Reshaping a minibinder for a ribosomal protein domain

Let's begin with the surface our binder covers. It has a hydrophobic patch built around two phenylalanines, a rim of polar side chains and, alongside, a helical stretch rich in lysine. This surface belongs to our target, a ribosomal protein eL8/eL30/eS12/Gadd45 domain-containing protein from Eubacteriales.

Here is the target: MENNLLAFIGLMKKAGSLAIGGENAYDAARTHKARLMVLAQNAGDNTMGQAQAVAKQYQVPHITLPCSKEELGGALGMRECAAFAVTDTGFALSLCRKCQMEETAQALSERLAREKKRKQKKIDRAQGKGAGSHRRKGGI

And here is the starting minibinder, 91 residues long: SEEERRREMERRAEELAEIYRKLSPSKRDDFEDYFVLTLVALDVSPDRAREYYRRYKEDPSPETFASIAREAPGEEAADLLLSIAEKLEDQ

In silico complex, binder last:
Amino acid sequence: MENNLLAFIGLMKKAGSLAIGGENAYDAARTHKARLMVLAQNAGDNTMGQAQAVAKQYQVPHITLPCSKEELGGALGMRECAAFAVTDTGFALSLCRKCQMEETAQALSERLAREKKRKQKKIDRAQGKGAGSHRRKGGI
Amino acid sequence: SEEERRREMERRAEELAEIYRKLSPSKRDDFEDYFVLTLVALDVSPDRAREYYRRYKEDPSPETFASIAREAPGEEAADLLLSIAEKLEDQ
């Protein structure tokens, strides 16, 4: 019983971490905001093909959930949803783990680690935590 | 390693506390909902999740979050809650 999967998708919407619907998902990929492209198991052939092609073009991983578009719609407050993008790496990783998508989860985990390192380097520089390189104006 | 993961979680707890203290009262009410829902989505019972938030609300410090993290999936929760807090701050 994976009722927690649909609840987690609802949480992602509430947190503003989804681009819902094919057009919004593809725009998120084109603007480098998408971290994961997600498809319903019964997405139509055109939607499936387009979502996968956009994901490949913009190097966004994609998965297909064990959920119908009607079930995803219900979790999102809509009649149906065949595709959406996740725009937050942590949420994308957690979703892949809940669905046991191990290879995709590993790739997202590595991305998340890089994001954390870049953020930490910015914090350290803002706090002046570097080597004691002190530049004197009178170096002449 | 376990020591590197602990230090990373402590840094996240510090960032979260900083943002939480800056949030307006209405944004803190929103954050309460996200805090509880995030922990529930990570398989914490609703009653435990609400107790953890009560504890955090009374003392929103990195130490309080670390105590919660020892009892719950703290590293994953910290990443998700930080993302949410940052979005709330930007509004």
């Amino acid at each position: 019983m994976e009722n927690n999967l649909l609840a987690f998708i609802g949480l992602m919407k509430k947190a503003g971490s989804l681009a819902i619907g094919g057009e919004n998902a593809y725009d998120a990929a084109r603007t480098h905001k998408a971290r994961l492209m997600v498809l319903a198991q019964n997405a139509g052939d055109n939607t499936m093909g387009q979502a996968q092609a956009v994901a490949k073009q913009y190097q966004v991983p994609h998965i297909t959930l064990p959920c119908s578009k009607e079930e995803l719609g219900g979790a999102l407050g809509m009649r149906e949803c065949a595709a959406f993008a996740v725009t937050d790496t942590g949420f994308a990783l957690s979703l892949c783990r809940k669905c046991q998508m191990e290879e995709t989860a590993q790739a997202l985990s590595e991305r998340l680690a890089r994001e954390k390192k870049r953020k930490q380097k910015k914090i350290d520089r803002a706090q002046g935590k570097g080597a004691g390189s002190h530049r004197r104006k009178g170096g002449i | 390693s376990e020591e590197e993961r602990r230090r990373e979680m402590e840094r996240r707890a510090e960032e979260l506390a900083e943002i939480y203290r800056k949030l307006s009262p209405s944004k803190r009410d929103d954050f309460e909902d996200y805090f509880v829902l995030t922990l529930v989505a990570l398989d914490v019972s609703p009653d435990r999740a609400r107790e953890y938030y009560r504890r955090y609300k009374e003392d929103p410090s990195p130490e309080t979050f670390a105590s919660i993290a020892r009892e719950a999936p703290g590293e994953e929760a910290a990443d998700l809650l930080l993302s949410i807090a940052e979005k709330l701050e930007d509004q």

Every structure and binding effect here is predicted from computer-built interfaces, and none is measured.

At the outset, the binder's fifth helix lays L80 and I84 on the patch around target F8 and F91. Its second helix brings A41 to that patch and Y34 to target K14 and A15, while its first helix runs past target K116, K119 and Q120. Each step makes one or more swaps in the best design so far, which I'll call the template.

We start with R12K, which likely makes the design a looser binder than the template. Binder R12, on the first helix, only grazes target K116 and Q120, yet with lysine there the binder cannot be placed with confidence. The charge is the same, and such faint contacts don't explain the loss. We keep the template.

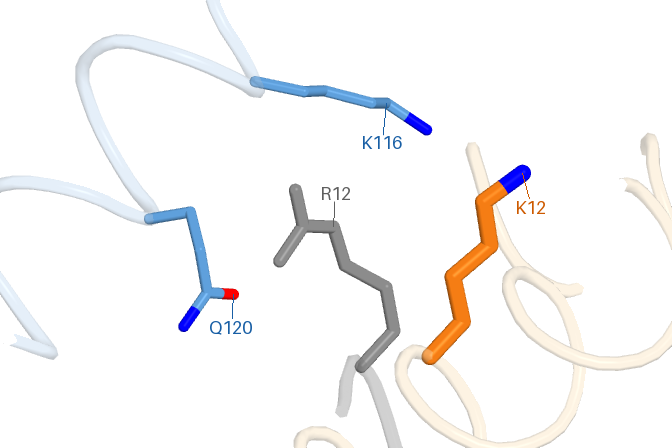
Binder swap R12K, with the old side chain in gray, the new one in orange, and target K116 and Q120 in blue. Throughout, dashed lines are the polar contacts of just the one model drawn; only those that persist from model to model count as bonds in the text.

A41Q/I84W is predicted to weaken binding greatly. Binder A41 rests against target F8 and hydrogen-bonds through its backbone to target K98, while binder I84 lies on target A15 and F91. Both replacements are much bigger, and no reliable complex emerges. Crowding is a reasonable guess, though we can't say which swap is responsible. Neither is kept.

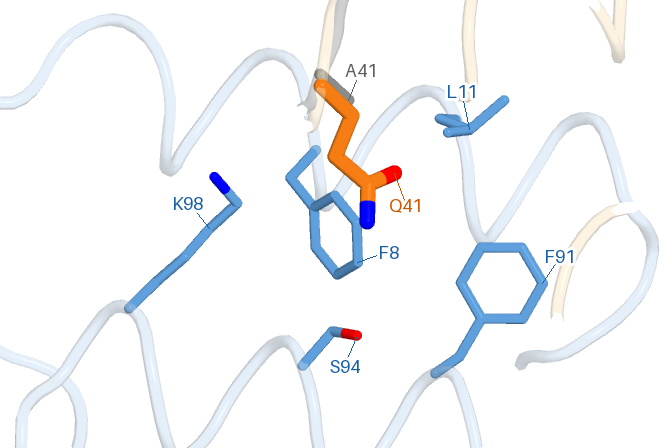
A41Q, with the variant laid onto the earlier design's pose, among target F8, L11, F91, S94 and K98.

In the L80I/E86S variant, predicted recognition of the target is far poorer. On the fifth helix, binder L80 nestles against target F8, G90 and F91, and binder E86 forms a salt bridge with target K119. Isoleucine branches closer to the backbone than leucine, and serine has neither glutamate's charge nor its reach. Either could explain why the binder's placement becomes uncertain, and the template stands.

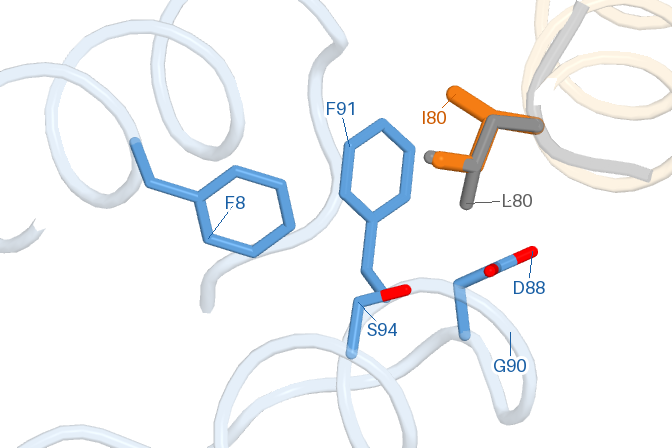
L80I, with the variant superimposed on the earlier pose, near target F8, G90 and F91.

Next, Y34N/A72G: a probable improvement in modelled binding. Binder Y34 leans on target K14 and A15 and hydrogen-bonds to the K14 backbone, whereas asparagine only brushes those residues and target L11. Binder position 72, in a loop, has no steady target contact either way, and binder K87 loses its hydrogen bond to the backbone of target A15. So the contacts don't explain the gain. Perhaps glycine relaxes the loop, but we can't separate the swaps. Both enter the template.

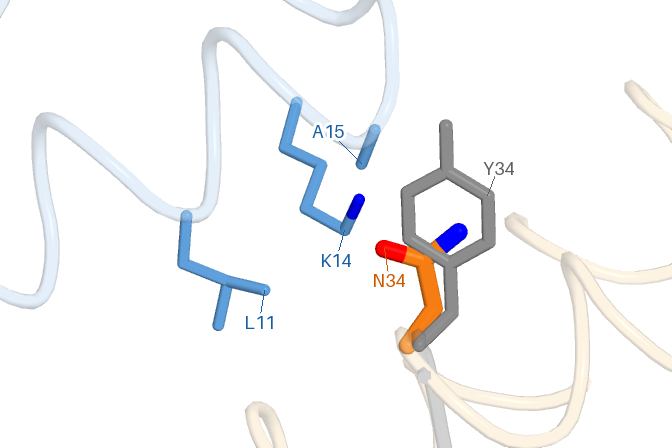
Y34N beside target L11, K14 and A15.

In the calculations, L82I/E86I appears to compromise binding severely. Binder L82, on the fifth helix, hardly reaches target K119, while binder E86 pairs with that lysine's charge. The variant has no dependable bound arrangement. Losing the salt bridge is a plausible cause, although adding two beta-branched residues could also strain the helix. We discard the pair.

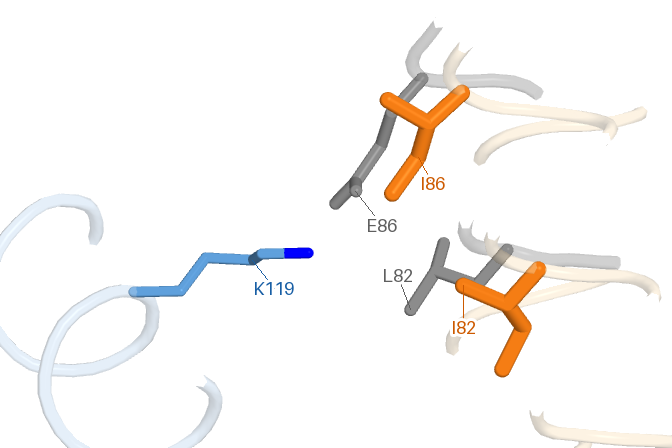
L82I/E86I with target K119.

For S83T, the model expects binding to rise. Binder S83, on the fifth helix, hydrogen-bonds to target D88. Threonine keeps that bond and also presses against target D88 and F91, so its extra methyl group probably fills space at the edge of the hydrophobic patch. Elsewhere, binder E76 settles against target S94, binder L37 leaves target K14, and binder K87 loses its hydrogen bond to target S17. T83 joins the template.

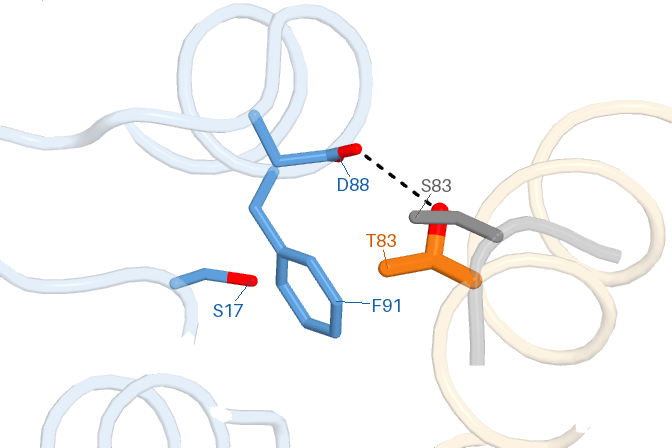
S83T next to target S17, D88 and F91.

E15K/L82V likely makes a far looser binder than the template. Binder E15, on the first helix, forms a salt bridge with target K119, while binder L82 now has no steady contact. The variant finds no trustworthy position on the target. I suspect the charge reversal, which would set lysine against lysine, but valine is also a poorer helix former than leucine. Both are dropped.

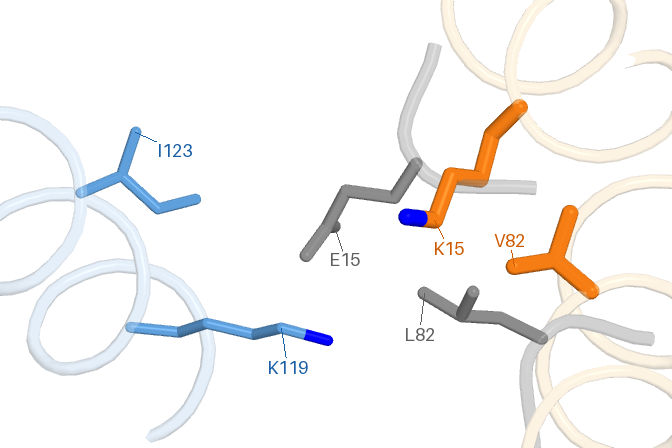
E15K/L82V with target K119 and I123.

R11K/K87V sharply weakens predicted binding. Binder R11, on the first helix, lies along target Q120 and hydrogen-bonds to it, while the shorter lysine scarcely reaches it. Valine at binder position 87 touches target A15, as lysine did. Binder I84 gains contact with target L11, but binder T83 loses both its bond and its packing with target D88. Polar contacts thus suffer on two helices, which may account for the loss. The template stays.

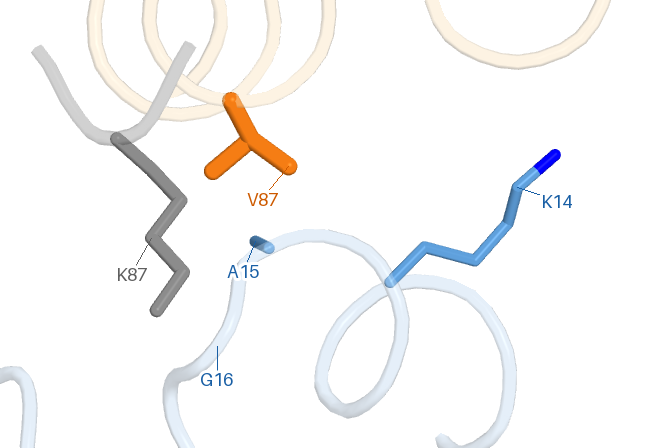
K87V beside target K14, A15 and G16.

In the L80F variant, modelled recognition is much poorer. Leucine fits against target F8, G90 and F91, but with phenylalanine the binder has no convincing placement. An aromatic ring might seem a natural partner for those target rings, yet the space apparently suits leucine's size and shape. This swap comes alone, so we can assign the effect to binder position 80, and we keep leucine.

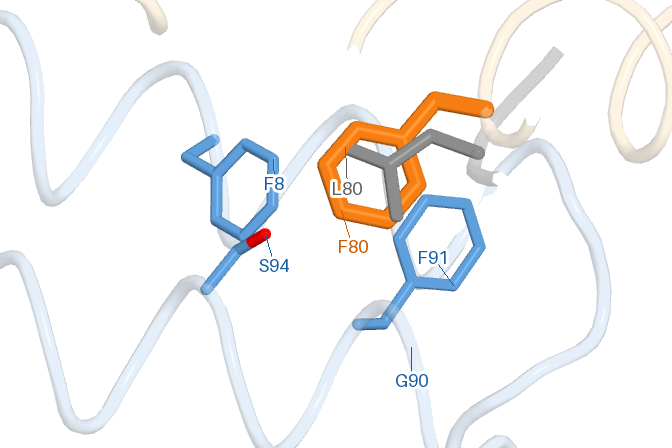
L80F among target F8, G90, F91 and S94.

Now E15Q/A41G: a probable impairment of computed binding. Glutamine at binder position 15 gives up the salt bridge to target K119 and only skims that helix. Glycine at binder position 41 keeps the backbone bond to target K98 but, lacking a methyl group, loses contact with target F8. Either loss could matter, and neither swap goes forward.

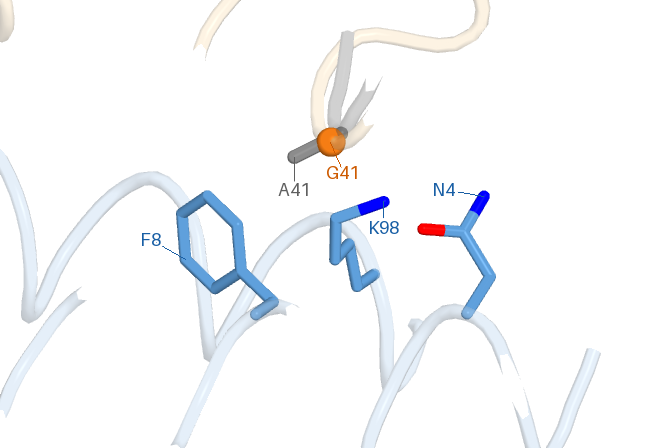
A41G near target N4, F8 and K98.

By the model's account, N34L appears to boost binding. In the current template, binder N34 sits against target L11, whereas leucine lies against target K14. A lysine carries a long hydrocarbon stem beneath its charged tip, and that may give leucine a suitable partner. Leucine also favors a helix more than asparagine does. L34 goes into the template.

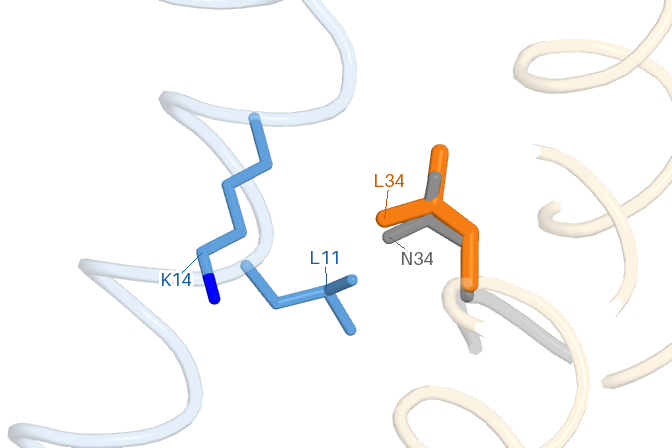
N34L with target L11 and K14.

For L34M/L82T, the model expects binding to fall. Methionine keeps the contact with target K14 and adds target A15, while threonine loses leucine's faint touch on target K119. Binder K87 also comes away from target G16. Methionine's flexibility or threonine's weaker helix preference might be the cost, but this step doesn't distinguish them. We leave the template alone.

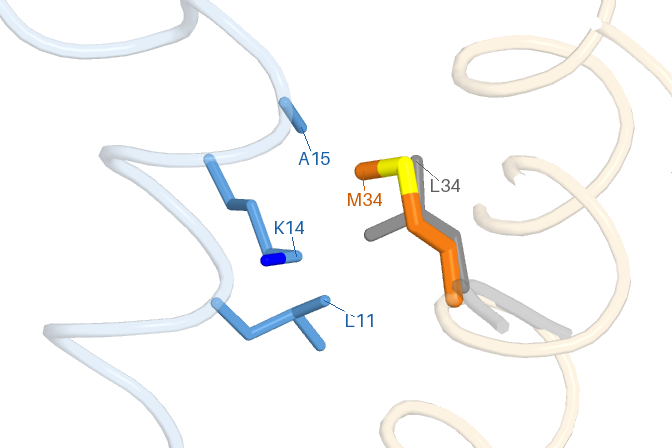
L34M beside target L11, K14 and A15.

E8I likely makes the binder neither tighter nor looser. Binder E8, on the first helix, forms a salt bridge with target K116 in this template. Isoleucine makes a nonpolar contact with the same lysine, and binder R11 picks up target I123. The trade seems about even, so the swap is not adopted here.

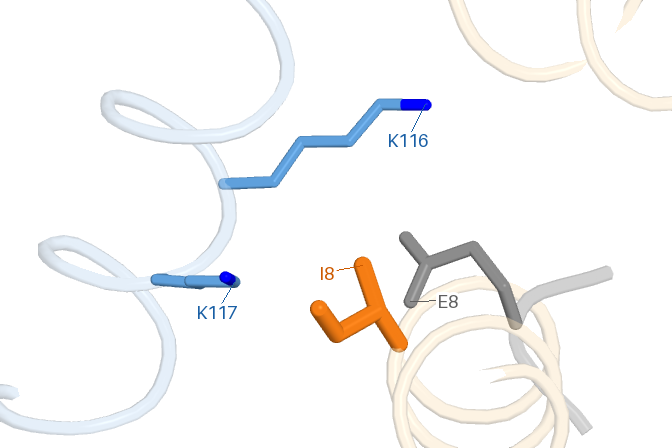
E8I near target K116 and K117.

L34Q/L80Y is predicted to weaken binding drastically. It replaces the leucine against target K14 with a polar residue, and the leucine against target F8, G90 and F91 with a bulky aromatic one. The complex can no longer be modelled reliably. The phenylalanine result makes tyrosine a natural suspect, though glutamine may contribute. We keep neither.

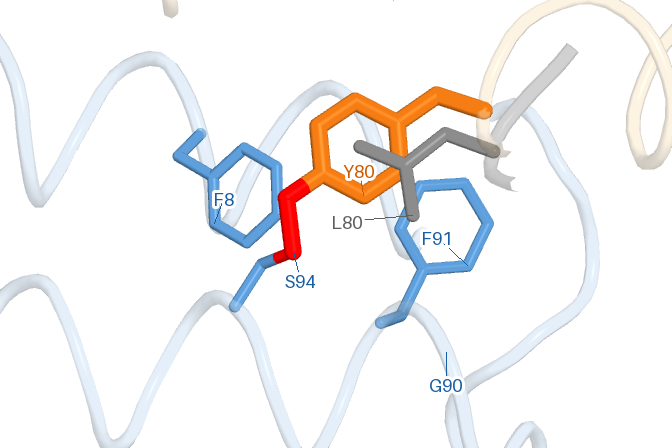
L80Y among target F8, G90, F91 and S94.

In the L80S variant, computed recognition is far poorer. Again, leucine's seat on target F8, G90 and F91 gives way to an uncertain placement. Serine is small and polar, and presumably leaves that greasy surface uncovered. Taken with the larger replacements, this suggests that the site needs both hydrophobicity and a particular shape. L80 stays.

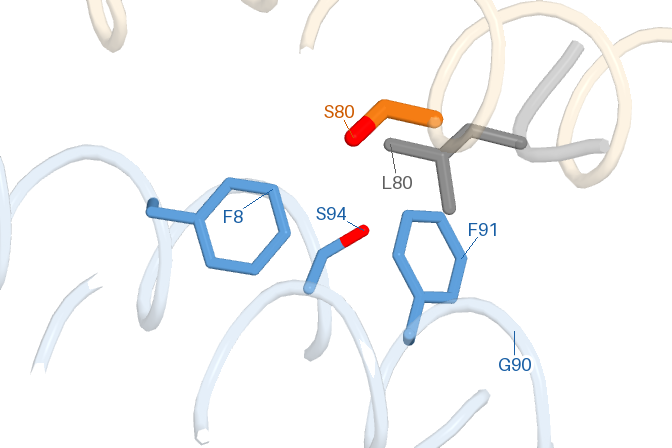
L80S with target F8, G90, F91 and S94.

Then A41S: probably a wash for predicted binding. Serine preserves both of alanine's interactions, the contact with target F8 and the backbone hydrogen bond to target K98. It seems small enough to fit, but its hydroxyl brings no evident benefit. The template retains alanine.

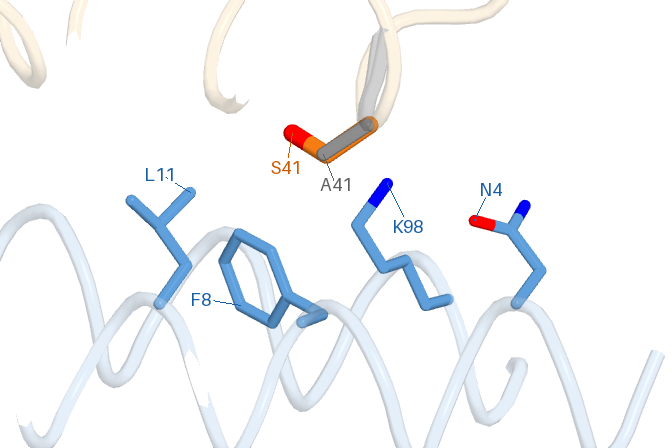
A41S near target N4, F8, L11 and K98.

In the predictions, E8I/R12Q appears to boost binding. Isoleucine trades the salt bridge with target K116 for packing against target K116 and Q120. Binder R12 holds its positive charge close to that same lysine in the template, while neutral glutamine only brushes it. Along the first helix, binder E4 now meets target K117, binder R7 forms a salt bridge with target D124, and binder R11 reaches target I123. Since E8I alone is neutral on this template, R12Q seems to make the difference, perhaps by relieving repulsion, though it may need isoleucine beside it. Both are carried forward.

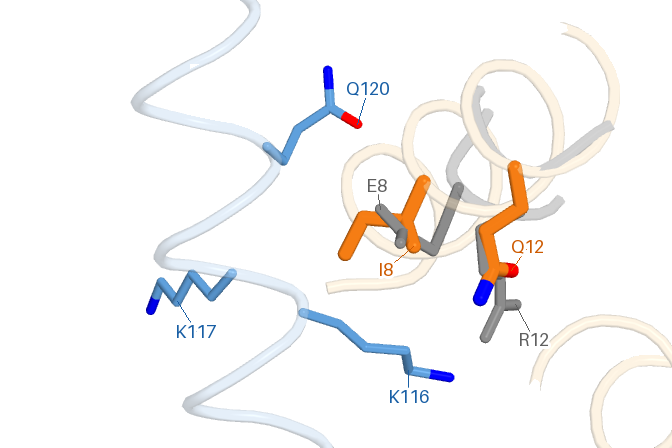
E8I/R12Q, with the old binder laid onto the new pose, beside target K116, K117 and Q120.

For E15Q, the model expects binding to hold. Glutamine loses the salt bridge to target K119, keeping only a light touch there and on target I123, and binder R7 loses its bridge to target D124. These pairings appear dispensable here. That points toward glycine as the trouble in E15Q/A41G, although the template has changed since then. We keep E15.

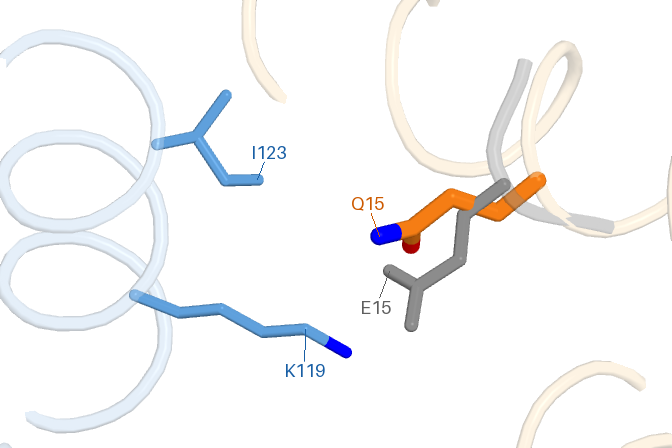
E15Q next to target K119 and I123.

The best design overall therefore carries E8I/R12Q/Y34L/A72G/S83T. It is predicted to bind far better than the start, with a confidently modelled interface.

Here is its sequence: SEEERRRIMERQAEELAEIYRKLSPSKRDDFEDLFVLTLVALDVSPDRAREYYRRYKEDPSPETFASIAREGPGEEAADLLLTIAEKLEDQ

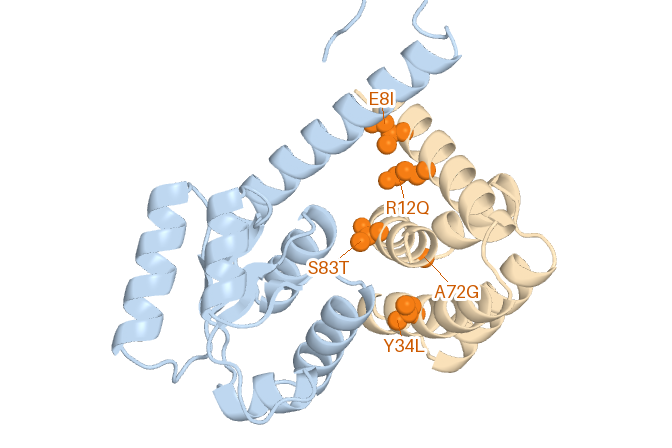
The whole final complex, with the target in pale blue, the binder in pale orange and the side chains that differ from the start as orange spheres.

So what does this target want? At the center, the predictions favor a close hydrophobic fit over target F8 and F91. That means leucine at binder position 80, with I84 retained beside it, and a small side chain, alanine or serine, at 41. At the rim, they favor threonine at binder position 83, which serves both target D88 and F91, and leucine at 34 against target K14.

Along the lysine-rich helix, the favored binder offers E75 and D79 to target K116, and E15 and E86 to target K119, though glutamine is tolerated at 15. It keeps R11 against target Q120 and combines isoleucine at 8 with a neutral glutamine at 12.

The predictions argue most directly against an aromatic or small polar residue at binder position 80. More tentatively, because those swaps come in pairs, they argue against bulk at 41 or 84, glycine at 41, losing the acid at 86, and positive charge at 12 or 15, facing the target's lysines.